Side-chain choices for a minibinder against CoA pyrophosphatase

This site on a bacterial CoA pyrophosphatase posed a problem of mixed chemistry. Leucines and isoleucines from its strands and helices lay among loops bearing a tryptophan and several aspartates, so a partner had to cover greasy surface while accommodating charged groups that are costly to strip of water.

Target sequence: MDDPWSPARLLPEPPPDNGAQQAAVLAPLYEDGDDLRLVLIRRPLHMPTHGGDIAFPGGKPQPGERPLDTALREAREEVGIEPAKVEVLGYLPAIHTVSYPRLVVPVVGRLPGVPSLRPDPNEVDRIHTPTIGFLLDETRWRTESWKGHQVFVFDLDGDTLWGATARMVRRLIGLESYR

Starting binder, a helical design of 72 residues: MELESHIKYLRFKEIAKTDPADFTLAQLERYIRRVEDLLRELANDPGAVAKRARMRRYLRRLRAAYRRKAGQ

Here is the predicted structure of the unmutated complex.
């Protein structure tokens, strides 16, 4: 059983590039009083796949990009986060997703204060900035059976946080990320 | 404050919403250890004076509940 008090220890380096393609995301954090806020986005509802999915900003690499390069570029394009203002704190372990046939590398970054986000409507139709305190309330999480596996589900203000993103969030904040 | 210590403090705040009497003995033992560890991590952080005080107050309640359950 995972220790619910022990958040993921951030890795100083991304996983080695073994020739497999990797996507990358930025998990942006900023201080809000005694708490921290996390930036999440919702993909446009009308998209044929991933419509309405809650995700971190991110995407596929361009040629020659490392995971950090990809995460920062996508965050600037999708929500207007300036790369130079991101304090890179480290990496979470890479994760496989069913909807994304490659590994996803989560980059954890701190913003200098409350961001002035500028969503690109082609990629983002809603921004969520929940506090980590809100996300830590286990009574707001549930598990569901999905294709013979237990998955975590969180009601994020009427949107559903689940799948790989939910696992990344749970790992970051010290909740059990697999069941 | 380091990110990991900050998240641990936020976890403490969530746990501290519960009356220690409602925890099992195993939970009390674990939470006592974790609050003690976090107090050590923050011992020399001048920005954490109020946080340490809050943690010490709750730790006393955890310890009291532990003694009560362990003596039953």
């Amino acid at each position: 059983m995972d220790d619910p008090w022990s958040p993921a220890r951030l890795l100083p380096e991304p996983p080695p590039d073994n020739g497999a393609q990797q996507a990358a995301v930025l998990a942006p954090l900023y201080e809000d009083g005694d708490d921290l806020r996390l930036v999440l986005i919702r993909r446009p509802l009308h998209m044929p796949t991933h419509g309405g999915d809650i995700a971190f900003p991110g995407g596929k690499p361009q040629p020659g990009e490392r995971p950090l390069d990809t995460a920062l570029r996508e965050a600037r394009e999708e929500v207007g986060i300036e790369p130079a203002k991101v304090e890179v704190l480290g990496y979470l372990p890479a994760i496989h997703t069913v909807s994304y046939p490659r590994l996803v590398v989560p980059v954890v970054g701190r913003l200098p204060g409350v961001p002035s986000l500028r969503p690109d409507p082609n990629e983002v139709d809603r921004i969520h900035t929940p506090t980590i305190g809100f996300l830590l309330d286990e009574t707001r999480w549930r598990t569901e059976s999905w294709k013979g596996h237990q998955v975590f589900v969180f009601d994020l203000d009427g949107d559903t946080l689940w799948g790989a993103t939910a696992r990344m969030v749970r790992r970051l904040i010290g909740l059990e990320s697999y069941r | 404050m380091e990110l990991e210590s900050h998240i641990k403090y936020l976890r403490f705040k969530e746990i501290a919403k519960t009356d220690p009497a409602d925890f099992t003995l195993a939970q009390l033992e674990r939470y006592i250890r974790r609050v003690e560890d976090l107090l050590r991590e923050l011992a020399n952080d001048p920005g954490a004076v109020a946080k340490r005080a809050r943690m010490r107050r709750y730790l006393r309640r955890l310890r009291a509940a532990y003694r009560r359950k362990a003596g039953q």

All structures and outcomes here were computed, and none was tested by experiment. Each trial made replacements in the reference, meaning the best binder up to that point, and these were carried forward only where stated.

1. With glutamate 14 to aspartate, predicted affinity fell sharply from that of the starting reference. The glutamate, in the binder's first helix, had rested against target Leu136, near the like charge of Asp137. The variant could not be placed reliably, but shortening the side chain may have sacrificed packing while preserving the repulsion.

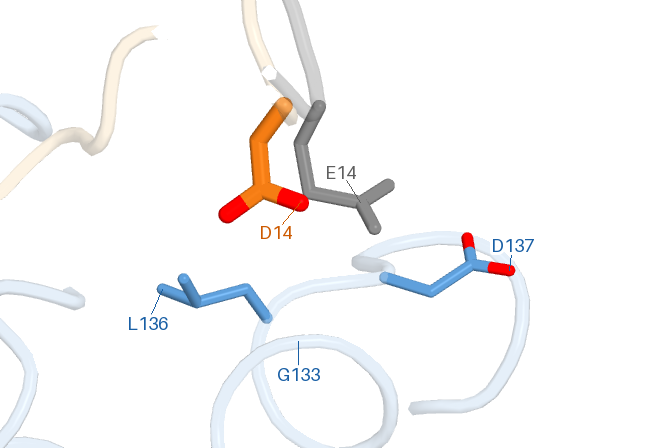
Glutamate 14 (gray) to aspartate (orange), with target Gly133, Leu136 and Asp137 in blue. Only one of the repeated predictions is pictured each time, with dashes for its possible hydrogen bonds; only those that persist from model to model count as bonds in the text.

2. Glutamate 4 to aspartate was a probable wash for predicted binding. The first-helix glutamate had leaned on target Pro7 and hydrogen-bonded to the backbone of target Leu10, whereas aspartate only grazed Pro7. Those contacts apparently contributed little.

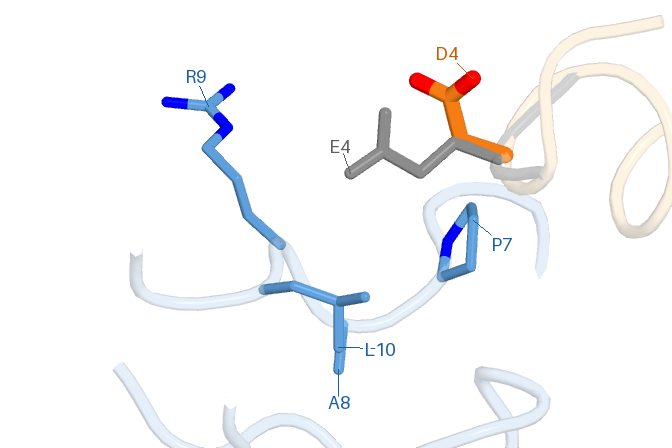
Glutamate 4 to aspartate, beside target Pro7, Arg9 and Leu10.

3. Carrying tyrosine 31 to leucine, the binder was predicted to bind far worse than the reference. This second-helix tyrosine had made no lasting contact with the target, and the variant had no dependable placement, so contacts did not explain the loss. The ring may have supported the binder's own fold.

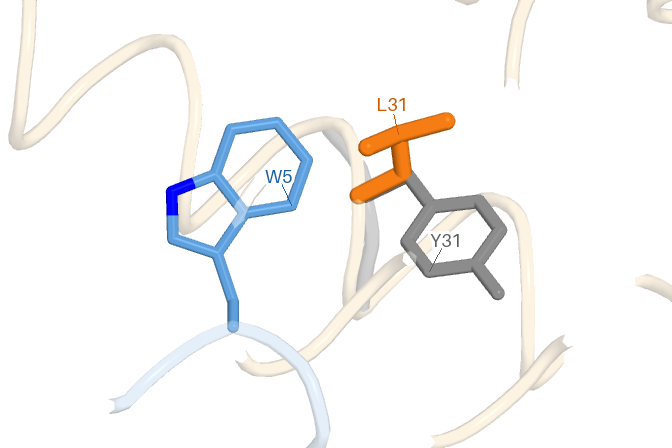
Tyrosine 31 to leucine, with target Trp5.

4. The computed effect of valine 35 to threonine on binding was essentially null. Both side chains merely brushed target Trp5 from the second helix. Threonine has nearly the shape of valine, with a hydroxyl in place of a methyl, which probably made it tolerable at this edge.

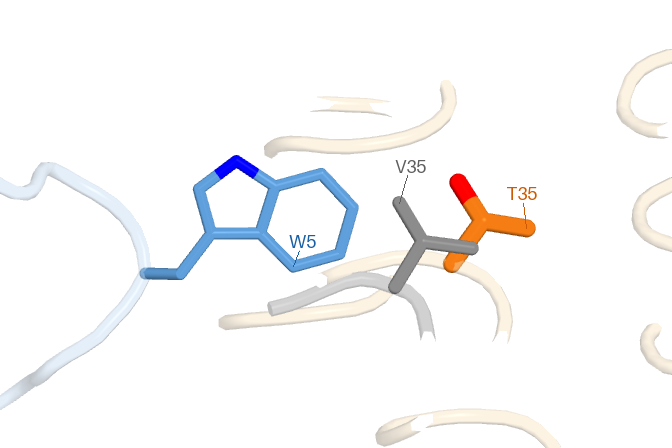
Valine 35 to threonine, near target Trp5.

5. Binding was modelled for glutamate 14 to lysine, which helped, and this variant became the reference. Lysine kept the contact with target Leu136 and removed the negative charge beside Asp137. No salt bridge appeared, so relief of repulsion was the likelier explanation, consistent with the poor showing of aspartate here.

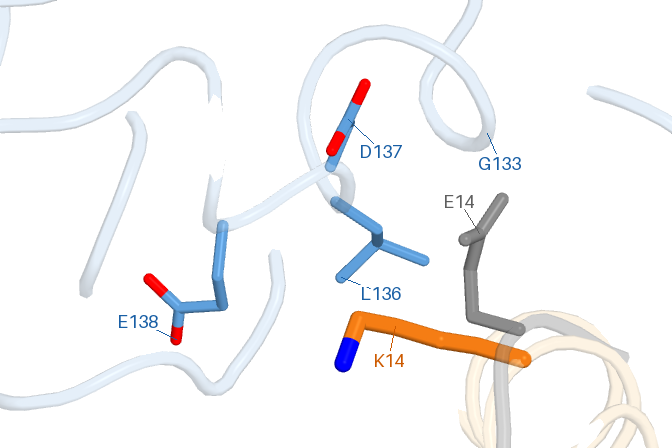
Glutamate 14 to lysine, with target Leu136, Asp137 and Glu138.

6. After leucine 10 to tyrosine, predicted affinity dropped far below that of the reference. The first-helix leucine had nestled among target Asp35, Leu36 and Ile132. No trustworthy complex emerged with tyrosine, whose long, rigid ring and polar tip probably did not fit that space.

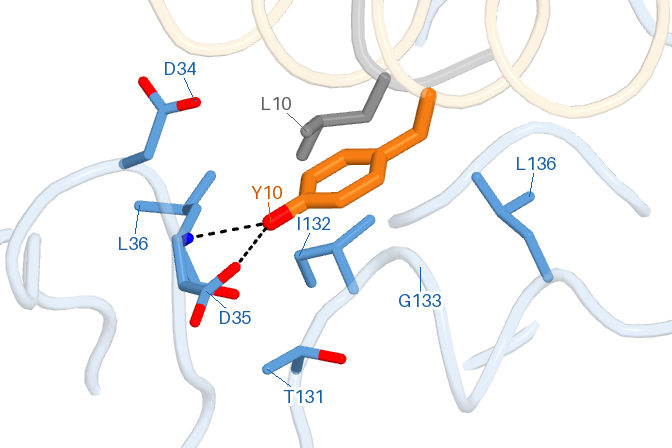
Leucine 10 to tyrosine, among target Asp35, Leu36 and Ile132.

7. Leucine 3 to lysine, lysine 13 to isoleucine and leucine 38 to lysine together brought a large predicted impairment. In the reference, binder Leu3 lay on the target's strand residues Leu29 and Leu89, Lys13 formed a salt bridge with target Asp34, and Leu38 skimmed target Trp5 from the second helix. The variant's position was uncertain. A charge on the greasy patch and a lost ion pair were both plausible causes, but could not be separated.

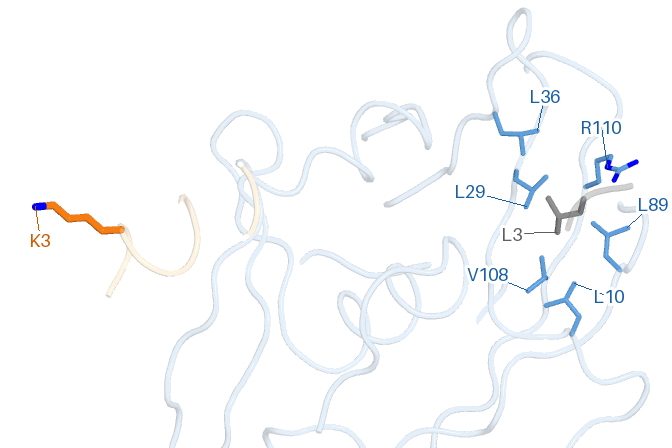
Leucine 3 to lysine, facing target Leu29, Leu89 and Val108.

8. With lysine 14 to glutamine, the binder was expected to bind better than the reference, and took its place. Glutamine still lay against target Leu136 and added a hydrogen bond to the backbone of Gly133. A neutral amide seemed to suit this target helix better than either charge.

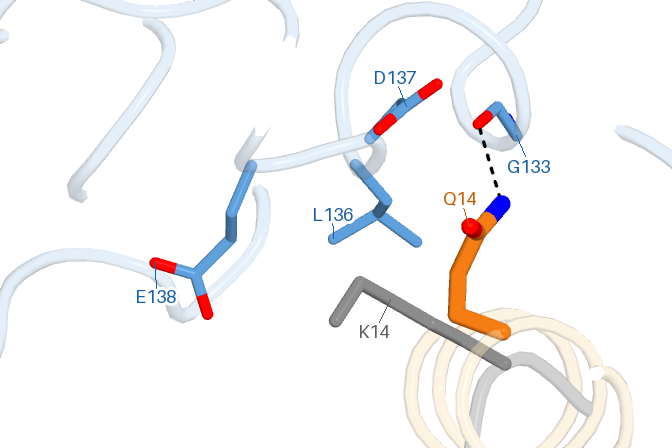
Lysine 14 to glutamine, beside target Gly133, Leu136 and Asp137.

9. Histidine 6 to phenylalanine had no appreciable effect on computed binding. The first-helix histidine had touched target Glu31 and Leu36 and hydrogen-bonded to the Asp34 backbone. Phenylalanine gave up that bond but extended its packing to Asp34 and Asp35, while binder Lys13 took over the backbone bond and Lys51 gained a salt bridge to target Asp34. The gains and losses may have cancelled.

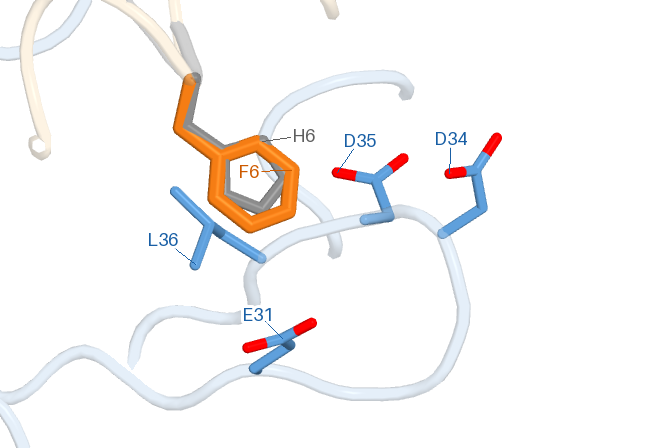
Histidine 6 to phenylalanine, with target Glu31, Asp34, Asp35 and Leu36.

10. Binding was computed for leucine 3 to alanine, arginine 11 to histidine and lysine 51 to glutamate, which together hurt it greatly. Binder Leu3 had covered target Leu29 and Leu89. Binder Arg11 had lain along target Pro4, Trp5 and Leu136, bonding to the backbone at Pro4, Trp5 and Gly174, and third-helix Lys51 had touched target Asp34. With no reliable complex, lost packing, lost hydrogen bonds and a new acid beside Asp34 all remained possible causes.

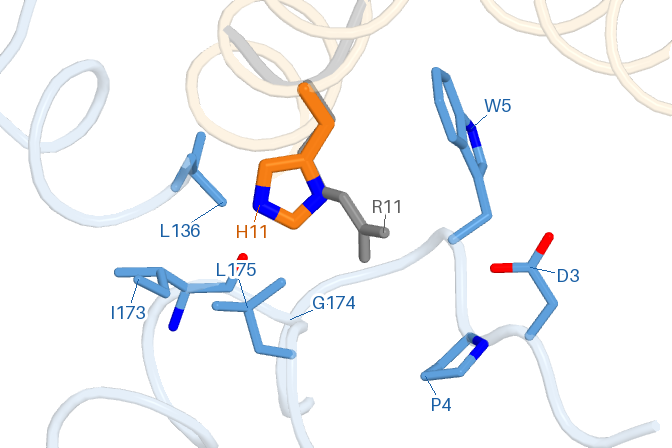
Arginine 11 to histidine, near target Pro4, Trp5, Leu136 and Gly174.

11. Following methionine 1 to glutamate, histidine 6 to valine and lysine 13 to tyrosine, predicted affinity decreased steeply. The binder's terminal Met1 had scarcely reached target Arg110, but His6 and Lys13 had both engaged target Asp34, by a backbone hydrogen bond and a salt bridge respectively. The variant found no convincing position, perhaps because the combination loosened its hold on that loop.

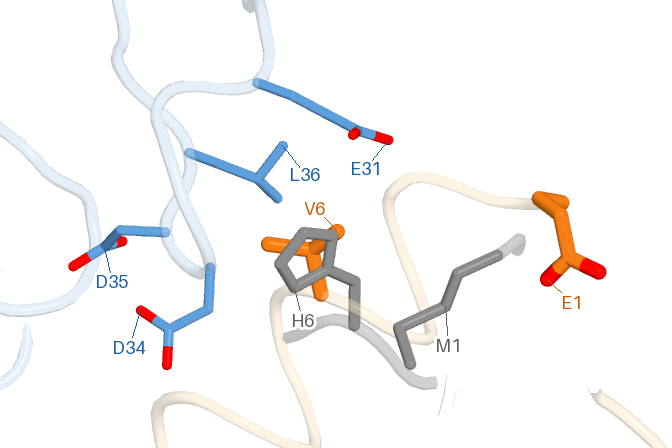
Histidine 6 to valine and methionine 1 to glutamate, with target Glu31, Asp34 and Leu36.

12. Isoleucine 7 to valine, leucine 10 to arginine and arginine 30 to tyrosine amounted to a severe predicted impairment. Binder Ile7 had contacted target Pro7 and Ile173, binder Leu10 had sat against target Asp35, Leu36 and Ile132, and second-helix Arg30 had lightly touched target Met1 and Asp3. The new arrangement was unresolved. Burying arginine at position 10 could have been costly, although no replacement was isolated.

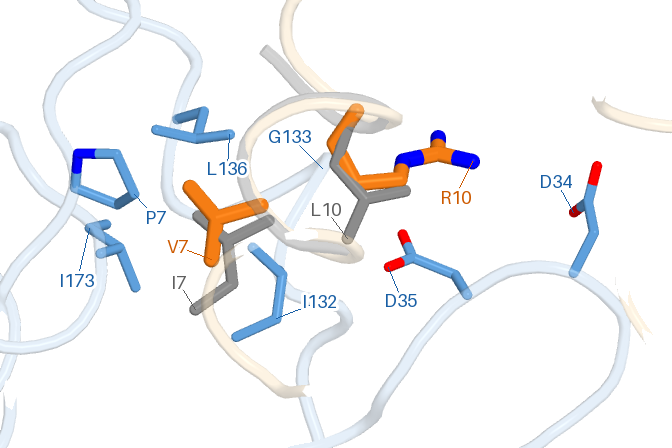
Leucine 10 to arginine and isoleucine 7 to valine, near target Pro7, Ile132 and Ile173.

13. Carrying isoleucine 7 to glutamate alone, the binder was predicted to bind far worse than the reference. Isoleucine had reached from the first helix to target Pro7 and Ile173, and the variant could not be positioned with confidence. Those nonpolar side chains probably offered a carboxylate nothing in return for shedding its water.

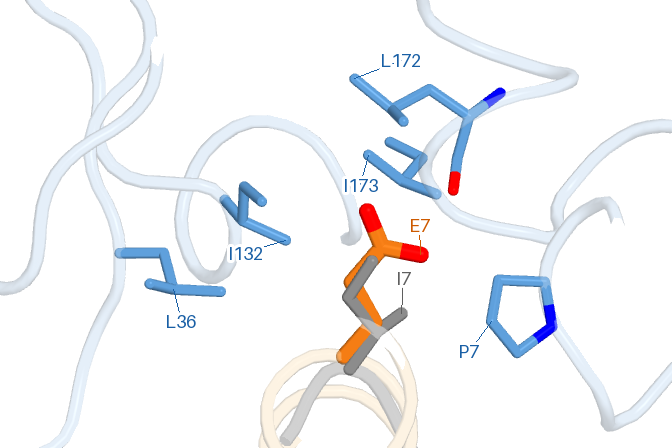
Isoleucine 7 to glutamate, among target Pro7, Ile132 and Ile173.

14. The joint effect of histidine 6 to tyrosine, lysine 8 to tyrosine and glutamine 14 to methionine on modelled binding was strongly unfavorable. Binder His6 and Gln14 had bonded to the target backbone at Asp34 and Gly133, while first-helix Lys8 had rested on target Trp5 and Ser6. Added bulk or lost hydrogen bonds may have mattered, but the complex was too uncertain to tell.

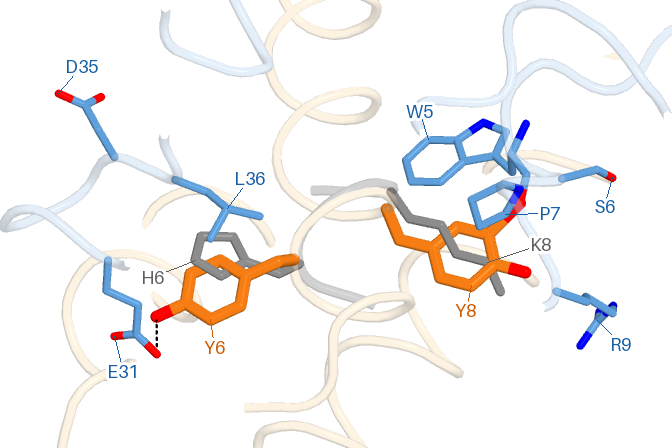
Histidine 6 to tyrosine and lysine 8 to tyrosine, with target Trp5, Ser6, Glu31 and Leu36.

15. Binding was modelled for histidine 6 to phenylalanine, arginine 11 to glutamine and phenylalanine 12 to leucine, which together helped and gave a new reference. Along the first helix, Phe6 spread over target Glu31, Asp34, Asp35 and Leu36. Gln11 stayed against target Trp5 and Leu136, trading arginine's backbone bonds for one to Ile173, while Leu12 lost the old ring's contact with Trp5. Binder Tyr9 gained a hydrogen bond and Lys51 a salt bridge to target Asp34, although Lys8 left target Trp5 and Ser6 and Gln14 lost its bond to target Gly133. Since Phe6 alone had been neutral, the gain probably required at least one of its companions.

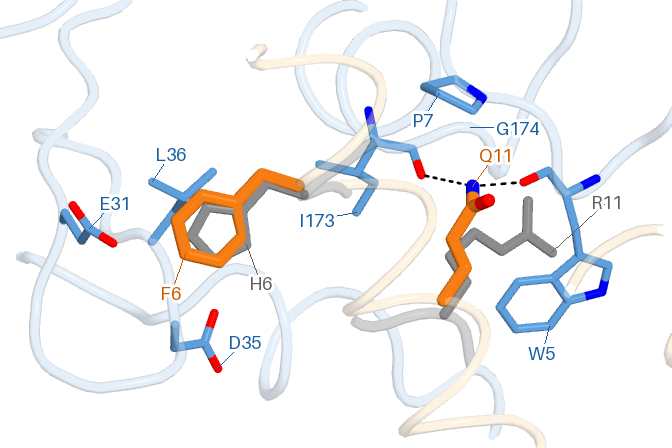
Arginine 11 to glutamine and histidine 6 to phenylalanine, with target Trp5, Glu31, Leu36 and Ile173.

16. With arginine 34 to tryptophan, predicted affinity decreased. The binder's second-helix arginine had formed a salt bridge with target Asp3, whereas tryptophan settled against target Trp5. Binder Gln14 regained its bond to target Gly133, but these contacts apparently did not repay the lost ion pair.

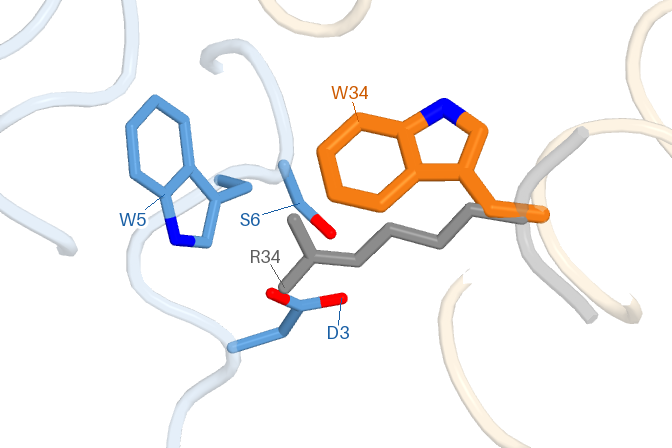
Arginine 34 to tryptophan, beside target Asp3, Trp5 and Ser6.

17. Methionine 1 to isoleucine was a probable wash in modelled binding. A glancing contact with target Arg110 became a hydrogen bond through the binder's backbone. At an end of the chain, where water can readily compete, such a bond was probably worth little.

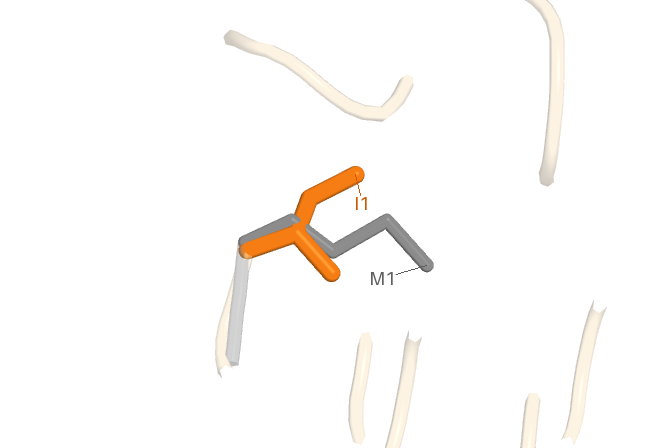
Methionine 1 to isoleucine, with no target residue close enough to draw.

18. Carrying arginine 34 to isoleucine, the binder was expected to bind worse than the reference. Again the salt bridge to target Asp3 gave way to contact with Trp5. Binder Gln14 recovered its bond to target Gly133, while Ile7 lost contact with target Ile132. Losses with both an aromatic and an aliphatic replacement suggested that arginine's charge was what mattered.

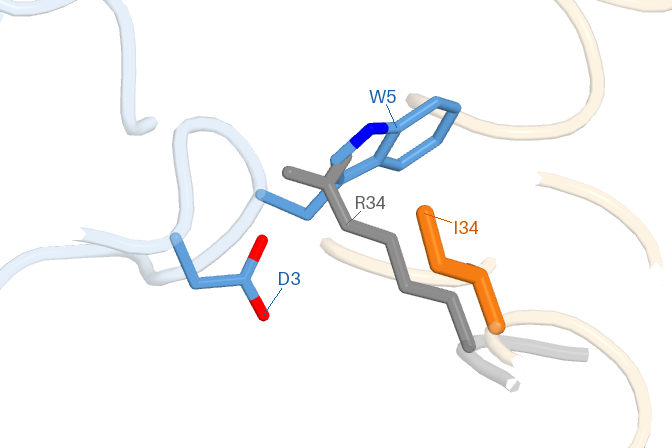
Arginine 34 to isoleucine, near target Asp3 and Trp5.

The best design overall came from trial 15 and was predicted to bind far better than the start, with a confidently modelled interface. It carried histidine 6 to phenylalanine, arginine 11 to glutamine, phenylalanine 12 to leucine and glutamate 14 to glutamine.

Final sequence: MELESFIKYLQLKQIAKTDPADFTLAQLERYIRRVEDLLRELANDPGAVAKRARMRRYLRRLRAAYRRKAGQ

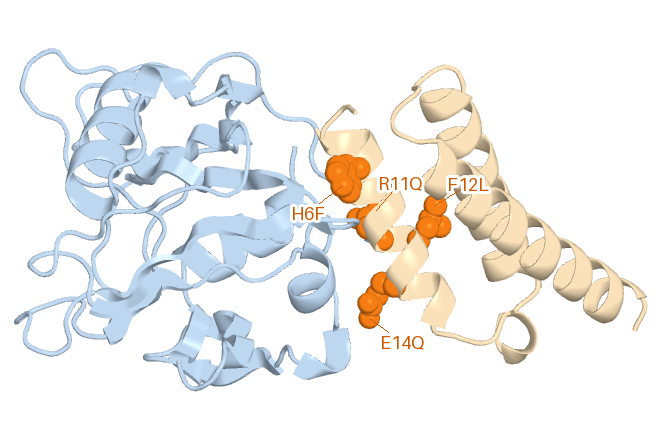
The final complex, with the target pale blue, the binder pale orange and side chains that differ from the start as orange spheres.

The predictions favored a first helix with an aliphatic face: Leu3 on target Leu29 and Leu89, Ile7 on target Ile132 and Ile173, and Leu10 among target Asp35, Leu36 and Ile132. Single replacements supported this at positions 7 and 10, while the evidence for Leu3 came only from combinations. Binder Ile15, never varied, covered target Trp5.

Around that face, they favored glutamine at binder position 14, beside target Leu136, and the set of Phe6, Gln11 and Leu12 taken together. Positive side chains met the target's acidic loops, with binder Arg34 pairing with Asp3 and binder Lys13, Lys51 and Arg54 with Asp34, although only Arg34 was tested alone.

The choices to avoid, on these predictions, were an acid at binder position 7 or 14, a bulky ring at 10, a hydrophobic substitute for Arg34, and leucine in place of Tyr31, which appeared to matter despite having no steady contact with the target.